# Mutating a minibinder against a bacterial thioredoxin-like protein

The target was a bacterial thioredoxin-like fold domain-containing protein.

Target sequence: MGMKKNTIDVLVIGTEPPCPRCDLMSCLAEELAGEASVEVNVRHCAFDSSEAFALGQKFGRKVGTAKHVADAAGISMDWNAVYALIQSKSDAVGPDRRPAETWTLELDEMLEPCQFVADTVGYFMTPVLVVNGSVKHHGSVPSREKIQVLIFGE

Starting binder sequence: MSRRARLRRRLRRYARAVKKSVDDIGGDPSSLANLVSYAMMHYRFRYGRPSDETAAILIAELRALA

Predicted structure:
Amino acid sequence: MGMKKNTIDVLVIGTEPPCPRCDLMSCLAEELAGEASVEVNVRHCAFDSSEAFALGQKFGRKVGTAKHVADAAGISMDWNAVYALIQSKSDAVGPDRRPAETWTLELDEMLEPCQFVADTVGYFMTPVLVVNGSVKHHGSVPSREKIQVLIFGE
Amino acid sequence: MSRRARLRRRLRRYARAVKKSVDDIGGDPSSLANLVSYAMMHYRFRYGRPSDETAAILIAELRALA
Repeated sequence: MGMKKNTIDVLVIGTEPPCPRCDLMSCLAEELAGEASVEVNVRHCAFDSSEAFALGQKFGRKVGTAKHVADAAGISMDWNAVYALIQSKSDAVGPDRRPAETWTLELDEMLEPCQFVADTVGYFMTPVLVVNGSVKHHGSVPSREKIQVLIFGE
Repeated sequence: MSRRARLRRRLRRYARAVKKSVDDIGGDPSSLANLVSYAMMHYRFRYGRPSDETAAILIAELRALA
């Protein structure tokens, strides 16, 4: 018996090793999959993997990080501040903690200029949420409630 | 190939992935401090605390890439 119509495939495209934003999206999808009454498969791949490239080509987009989007758009970003925020939170939560736990809303807010222009410069920006082969969101980590709507509808 | 040589080869591949990811997210891929911080965060999460031998080899590989 193969995959049924009511099996949901969720793919999160991000960096490898995953940045805090990519890991948080995966974490939330995994939690929602574990609570669902239908079967949900959650998978991950790197933005520069053959799978991510094929998805991008299917929709006429490149797949990349906020840095790739900024380069393509000519946006000047304070990358030292971005990286410092990640490291300061990592120091605060301590060792052996999932990278998702080092995410803050401020991180997405710092990267918002890139997220805003990603479509214009022809990118899906990591983290990319793909549900049953369709890109539902990219470039930030939406609320758990919004991810639930994006995966299941409603 | 010896056990240590196999370990070094695996850690070199990991170090290259770390350097690429640091660059991709806006860190400084030529900064040993940036590379070590990111590498240890992920290593500890995925594999637990590295042995002294593993840490020494990983840092040496990251230094060579910095």

All structures and binding effects described here were computed, and none was measured in an experiment.

1. The first step combined Lys20Leu in the binder's helix 1 with Arg44Leu in helix 2. The starting design had no reliable placement on the target, so neither old residue had assignable partners. The variant ranked lower, leaving the starting design as the current lead. Its placement was also uncertain, and no contacts could explain the result.

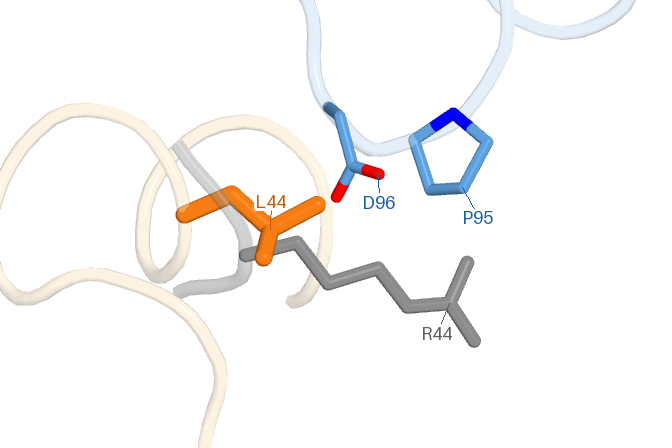
Arg44Leu is shown with target Pro95 and Asp96, with the old side chain in gray, the new one in orange and target residues in blue. In every panel, a dashed line is a polar contact in that particular model; the text counts only contacts that most of the models share.

2. Gly26Ala, in the loop after helix 1, was tried with Arg44Leu and Arg46Tyr in helix 2, again without known contacts for the old residues. The combination was predicted to impair binding. Its position on the target remained unresolved, as did the cause.

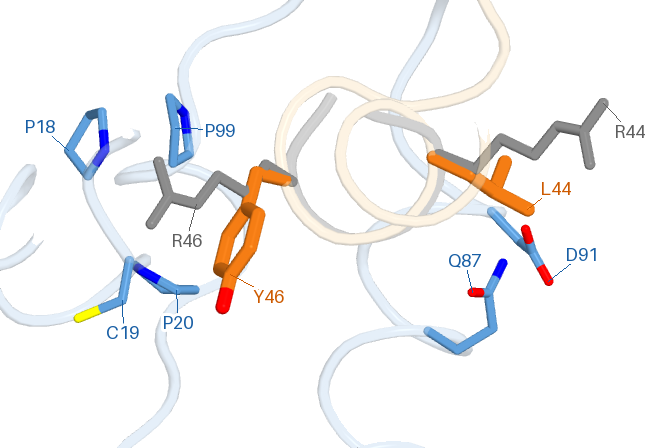
Arg46Tyr and Arg44Leu are shown with target Pro18, Cys19, Gln87 and Pro99, with the old binder laid onto the new pose.

3. Next came Phe45Arg in helix 2, Arg49Pro in the following loop and Arg63Glu in helix 3, all at positions with undefined partners. This design ranked lower than the current lead. It offered no trustworthy interface from which to infer a reason.

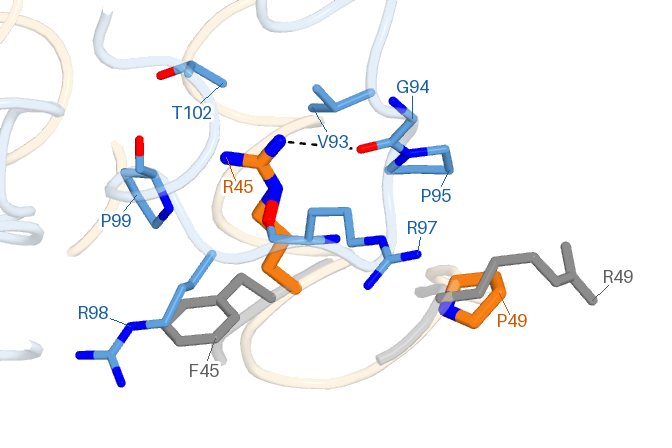
Phe45Arg and Arg49Pro appear with target Pro95, Arg97, Arg98 and Pro99.

4. Arg44Asn replaced a long, positive side chain of unknown contacts with a short, neutral amide. It was predicted to improve binding, and the variant became the current lead. The binder now had a credible placement, with Asn44 hydrogen-bonding to target Asp96 and the backbone of Pro95. Those bonds may have helped settle helix 2 against this target loop.

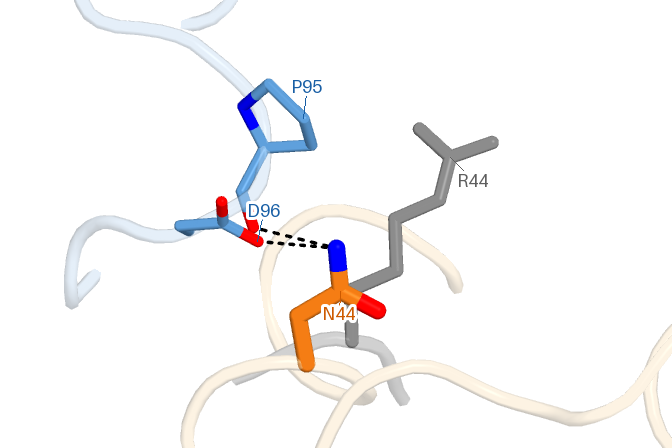
Arg44Asn is shown beside target Pro95 and Asp96.

5. Met41Ile, Phe45His and Arg46Ser changed helix 2 together. Binder Met41 had rested on target Pro99, Phe45 had lain against target Arg98, and Arg46 had formed a salt bridge with target Glu16. The variant ranked lower. Ile41 met target Ser90 and Pro99, His45 met target Arg98 and Pro99, and binder Asn34 gained a hydrogen bond to target Gln87. Ser46 found no lasting partner, so the lost salt bridge was a plausible cost, though it was not tested separately.

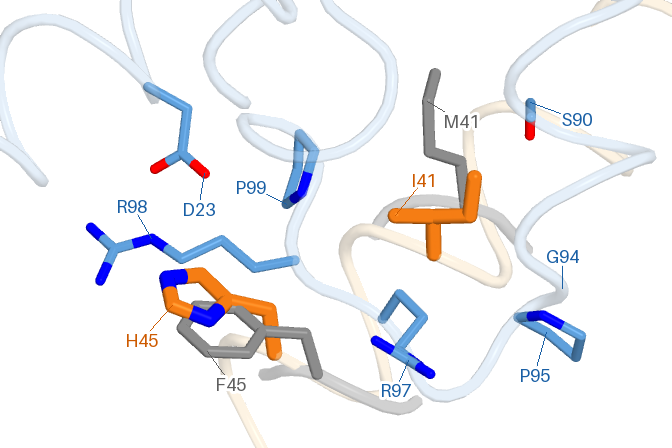
Met41Ile and Phe45His are shown with target Ser90, Arg98 and Pro99.

6. Gly26Lys added a long, charged side chain where the binder's loop had only grazed target Lys67 and Trp79. Predicted binding was severely impaired, and the complex could no longer be modeled reliably. The loop may need glycine's small size or its access to unusual backbone angles. Repulsion from target Lys67 could have added to the penalty.

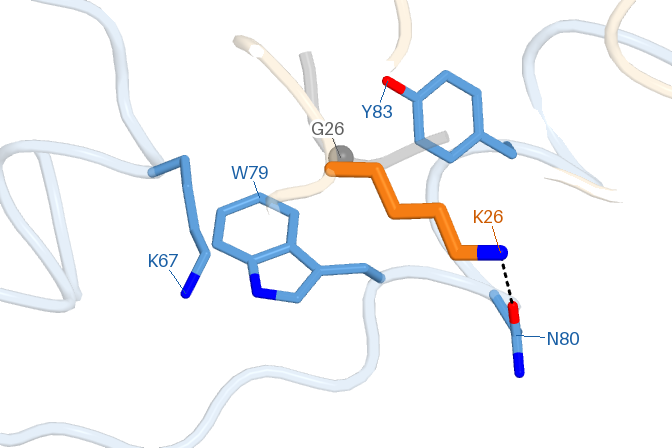
Gly26Lys appears with target Lys67, Trp79, Asn80 and Tyr83.

7. Asp23Lys in helix 1 was combined with Met41Ile and Asn44Gln. Binder Asp23 had held target Lys67 through a salt bridge and a backbone hydrogen bond, Met41 had touched target Pro99, and Asn44 had bonded to target Pro95 and Asp96. The result ranked far lower and lacked a dependable placement. Charge reversal beside target Lys67 was a likely contributor, but the other mutations could not be excluded.

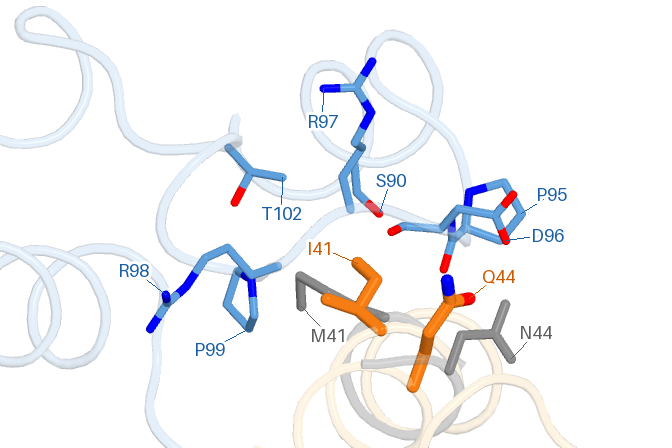
Met41Ile and Asn44Gln are shown with target Ser90, Pro95, Asp96 and Pro99.

8. Phe45Tyr added a hydroxyl to the binder ring that lay against target Arg98. This design ranked higher and was carried forward. Tyr45 contacted both Arg97 and Arg98 of the target, while binder Ser37 came up against target Gln87. A ring with a polar tip may have suited the arginines, which present both hydrocarbon stems and charged ends.

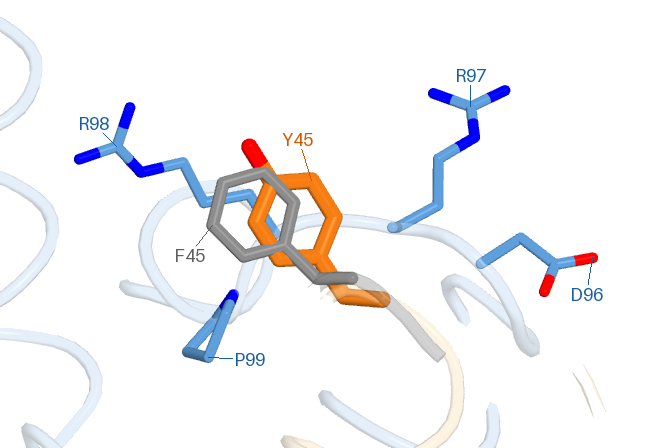
Phe45Tyr is shown with the target loop from Asp96 to Pro99.

9. His42Asn in helix 2 was paired with the reversion Asn44Arg. Binder His42 had contacted target Pro17, Pro18 and Pro99 and hydrogen-bonded to the Pro18 backbone, while Asn44 by now only skimmed target Pro95 and Asp96. Predicted to improve binding, the pair entered the current lead. Asn42 kept the Pro17 contact and backbone bond, Arg44 formed a salt bridge with target Asp96, and binder Tyr38 gained a hydrogen bond to target Thr15. Since removing Arg44 had helped in step 4, its value may depend on its neighbors, or Asn42 may have supplied the gain.

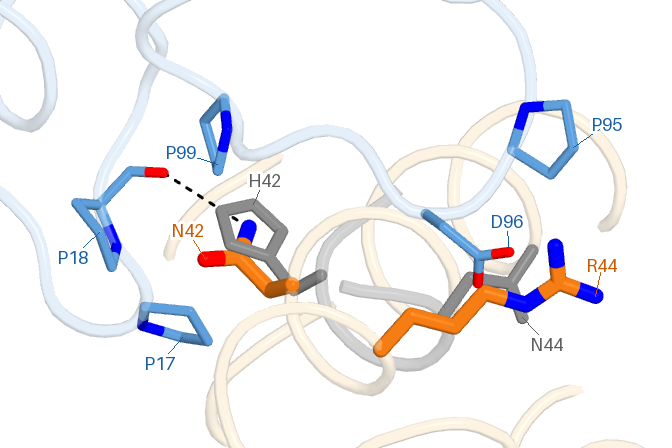
His42Asn and Asn44Arg appear with target Pro17, Pro18, Pro95 and Asp96.

10. Lys20Asp reversed the charge of a binder residue that had formed a salt bridge with target Asp48. The mutation was predicted to impair binding. Asp20 made no persistent contact, and binder Ser21 lost its hydrogen bond to the target's Pro17 backbone. Replacing an attractive pair with like charges probably loosened this part of helix 1.

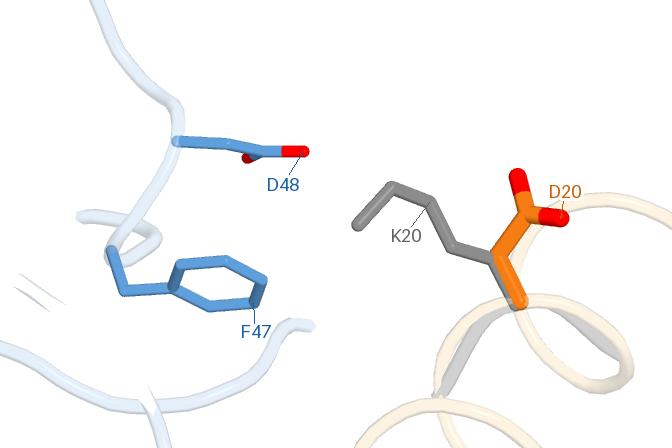
Lys20Asp is shown with target Phe47 and Asp48.

11. Ala17Val enlarged a helix 1 residue that had lightly brushed target Glu16 and Pro17. The variant ranked far below the current lead. Val17 did press against target Pro17, but hydrogen bonds were lost from binder Ser21 to that proline's backbone and from binder Tyr38 to target Thr15. The branched side chain may have acted as a wedge, gaining a local contact while displacing its neighbors.

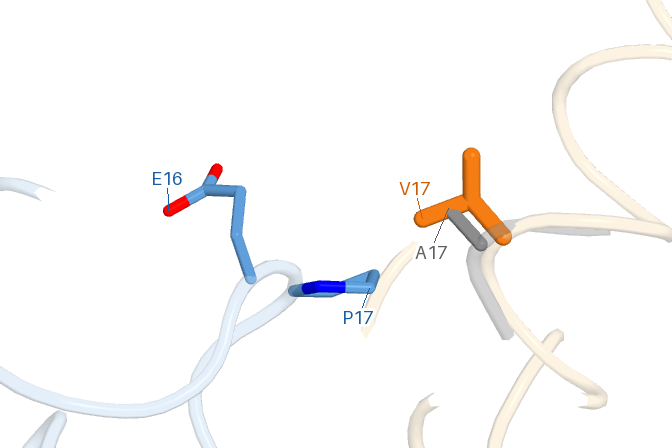
Binder mutation Ala17Val is shown beside target Glu16 and Pro17.

12. Lys20Glu and Asp24Gln were tried together in helix 1. Binder Lys20 had paired with target Asp48, while Asp24 had nestled against target Phe47 and His68, hydrogen-bonding to His68 and, through its own backbone, to target Thr65. A large impairment of binding was predicted. Glu20 scarcely reached Phe47, and Gln24 contacted Phe47 and bonded to Thr65 but lost His68. Elsewhere, binder Ile25 shifted from target Cys19 to Ile86, and binder Val22 and Asn34 lost interactions with target Tyr83. This suggested a wider rearrangement, which could not be assigned to either mutation.

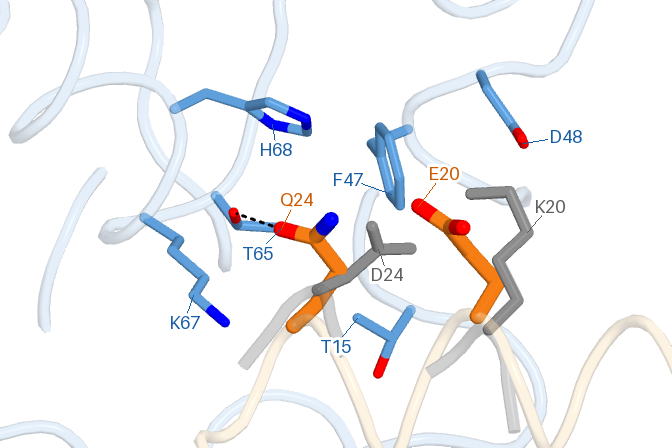
Asp24Gln and Lys20Glu appear with target Phe47, Asp48, Thr65 and His68.

13. Asp24Glu kept the negative charge but lengthened the binder side chain that sat among target Phe47, Thr65 and His68. It ranked much lower. Glu24 retained only the Phe47 contact. Binder Ser21 and Tyr38 lost their bonds to target Pro17 and Thr15, although binder Ser37 gained one to target Gln87. With charge unchanged, the likely problem was length, an explanation that also fitted the glutamine in step 12.

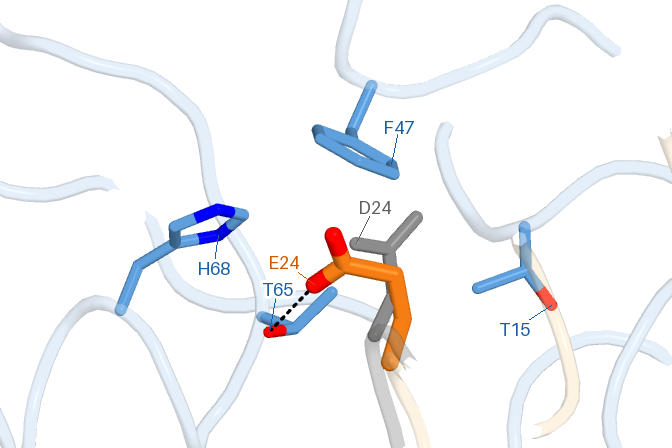
Asp24Glu is shown with target Thr15, Phe47, Thr65 and His68.

14. Asn34Thr and Ser37His altered helix 2 where it faced a target helix. Binder Asn34 had leaned on target Tyr83 and made a backbone hydrogen bond to it, whereas Ser37 had only marginal contact with target Gln87 and Ser90. The design ranked higher and became the current lead. Thr34 stayed against Tyr83 without the bond, and His37 fitted against and hydrogen-bonded to Tyr83, Gln87 and Ser90, while binder Val22 lost touch with Tyr83. Histidine may have filled a polar gap, though its effect was not separated from threonine's.

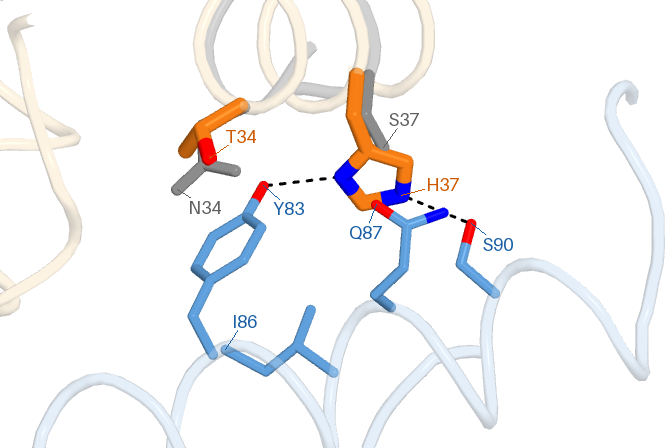
Ser37His and Asn34Thr are shown with target Tyr83, Ile86, Gln87 and Ser90.

15. Gly26Ala was combined with Asn42Ala. Binder Gly26 had lain at the edge of target Lys67 and Trp79, and Asn42 had touched target Pro17 while bonding to the Pro18 backbone. Together the mutations were predicted to impair binding greatly, and no reliable arrangement emerged. Alanine could not supply the amide's hydrogen bond at position 42 and might have strained the loop at position 26. Either could have been responsible.

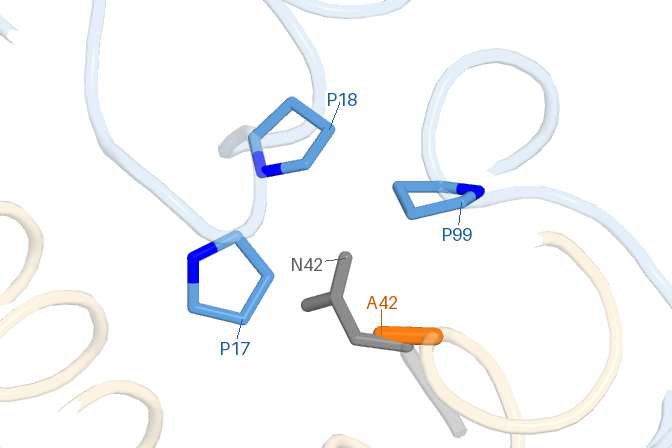
Asn42Ala appears with target Pro17, Pro18 and Pro99.

16. Gly26Glu came with Arg44Tyr. The binder's glycine had made the same glancing contacts, while Arg44 had rested on target Pro95, bonded to its backbone and formed a salt bridge with target Asp96. This variant ranked far lower, with its placement uncertain. Losing the salt bridge may have mattered. However, every replacement of Gly26, whether neutral, positive or negative, had accompanied a decline, consistent with a need for glycine itself.

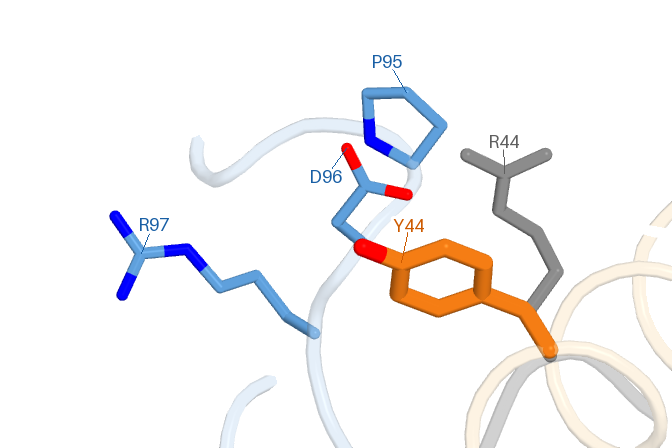
Arg44Tyr is shown with target Pro95, Asp96 and Arg97, with the variant laid onto the earlier design's pose.

17. His37Ser, Tyr38Phe and Tyr45Ser trimmed side chains along helix 2. Binder His37 had engaged target Tyr83, Gln87 and Ser90. Binder Tyr38 had lain against target Pro17, Cys19 and Tyr83, hydrogen-bonding to Thr15 and the backbone from Pro17 to Cys19. Binder Tyr45 had covered target Arg98 and Pro99 and bonded to Arg98. The combination was predicted to improve binding and was kept. Ser37 bonded to target Gln87, Phe38 sat against target Pro17 and Pro18, Ser45 hardly reached the target, and binder Met41 gained contact with target Ser90. The contacts did not readily explain the gain. Possibly the lost hydrogen bonds had not repaid the cost of removing polar groups from water.

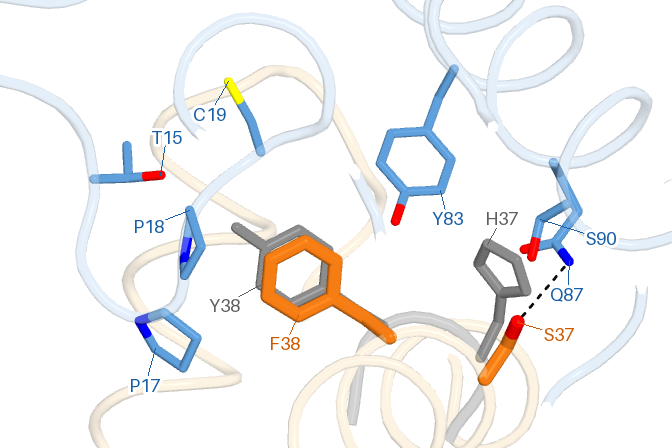
Tyr38Phe and His37Ser are shown with target Pro17, Pro18, Tyr83 and Gln87.

18. Thr34Asp was paired with Arg63Glu. Binder Thr34 had rested against target Tyr83, while Arg63 had no consistent target partner. The variant ranked far lower than the current lead. Asp34 kept the Tyr83 contact and added a backbone hydrogen bond, and Glu63 remained unengaged. Binder Val22 and Phe38 gained contacts, but Met41 lost target Ser90 and Thr102. Partly burying a charge beside an aromatic ring may have been costly, although an indirect effect of Glu63 was also possible.

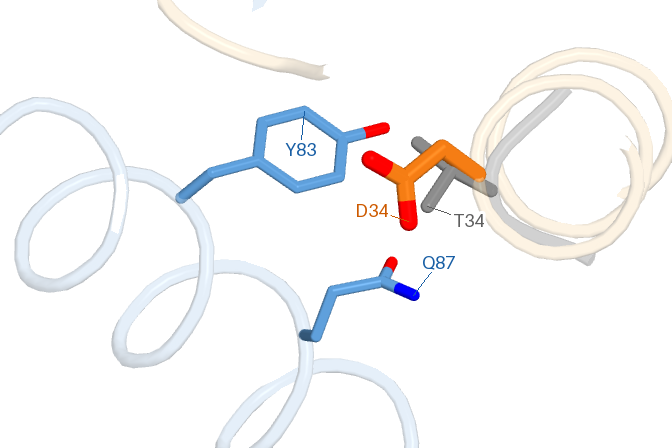
Thr34Asp appears with target Tyr83 and Gln87.

The best design overall came from step 17. It ranked far higher than the start and had a confidently modeled interface. It carried Asn34Thr, Tyr38Phe, His42Asn and Phe45Ser, with positions 37 and 44 back at their original residues.

Final binder sequence: MSRRARLRRRLRRYARAVKKSVDDIGGDPSSLATLVSFAMMNYRSRYGRPSDETAAILIAELRALA

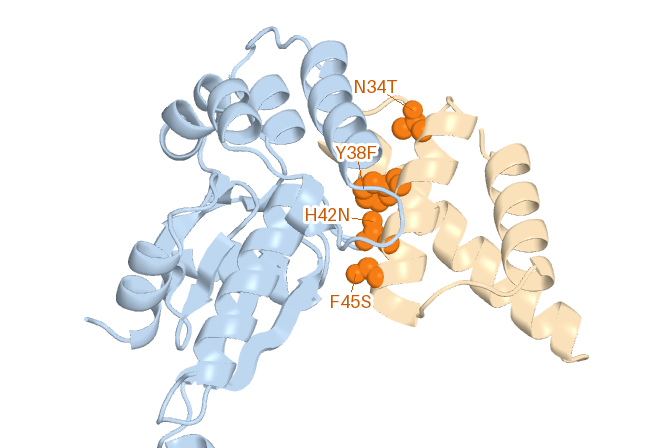
The final complex is shown with the target in pale blue, the binder in pale orange and the side chains that differ from the start as orange spheres.

On binder helix 1, the predictions favored matched charges and a close fit: positive Lys20 opposite target Asp48, negative Asp23 opposite target Lys67, and short Asp24 against target Phe47 and His68. Small, polar Ser21 bonded to the target backbone at Glu16 and Pro17. Binder Tyr14 supplied a ring against target Pro17, and Ile25 a hydrophobic surface against target Cys19 and Tyr83.

On helix 2, the favored design placed neutral Thr34 against target Tyr83, aromatic Phe38 against target Pro17 and Pro18, and flexible Met41 among target Ser90, Arg97, Pro99 and Thr102. Compact, polar Ser37 and Asn42 bonded to target Gln87 and the Pro18 backbone, respectively, while Arg44 and Arg46 paired with target Asp96 and Glu16. These preferences were less certain, because most were tested only in combinations.

The predictions argued against adding bulk at binder Ala17, reversing the charge of Lys20, lengthening Asp24 or replacing Gly26, and more tentatively against an acid at position 34. Extra contacts alone did not ensure a higher rank, especially when they came at the expense of interactions elsewhere.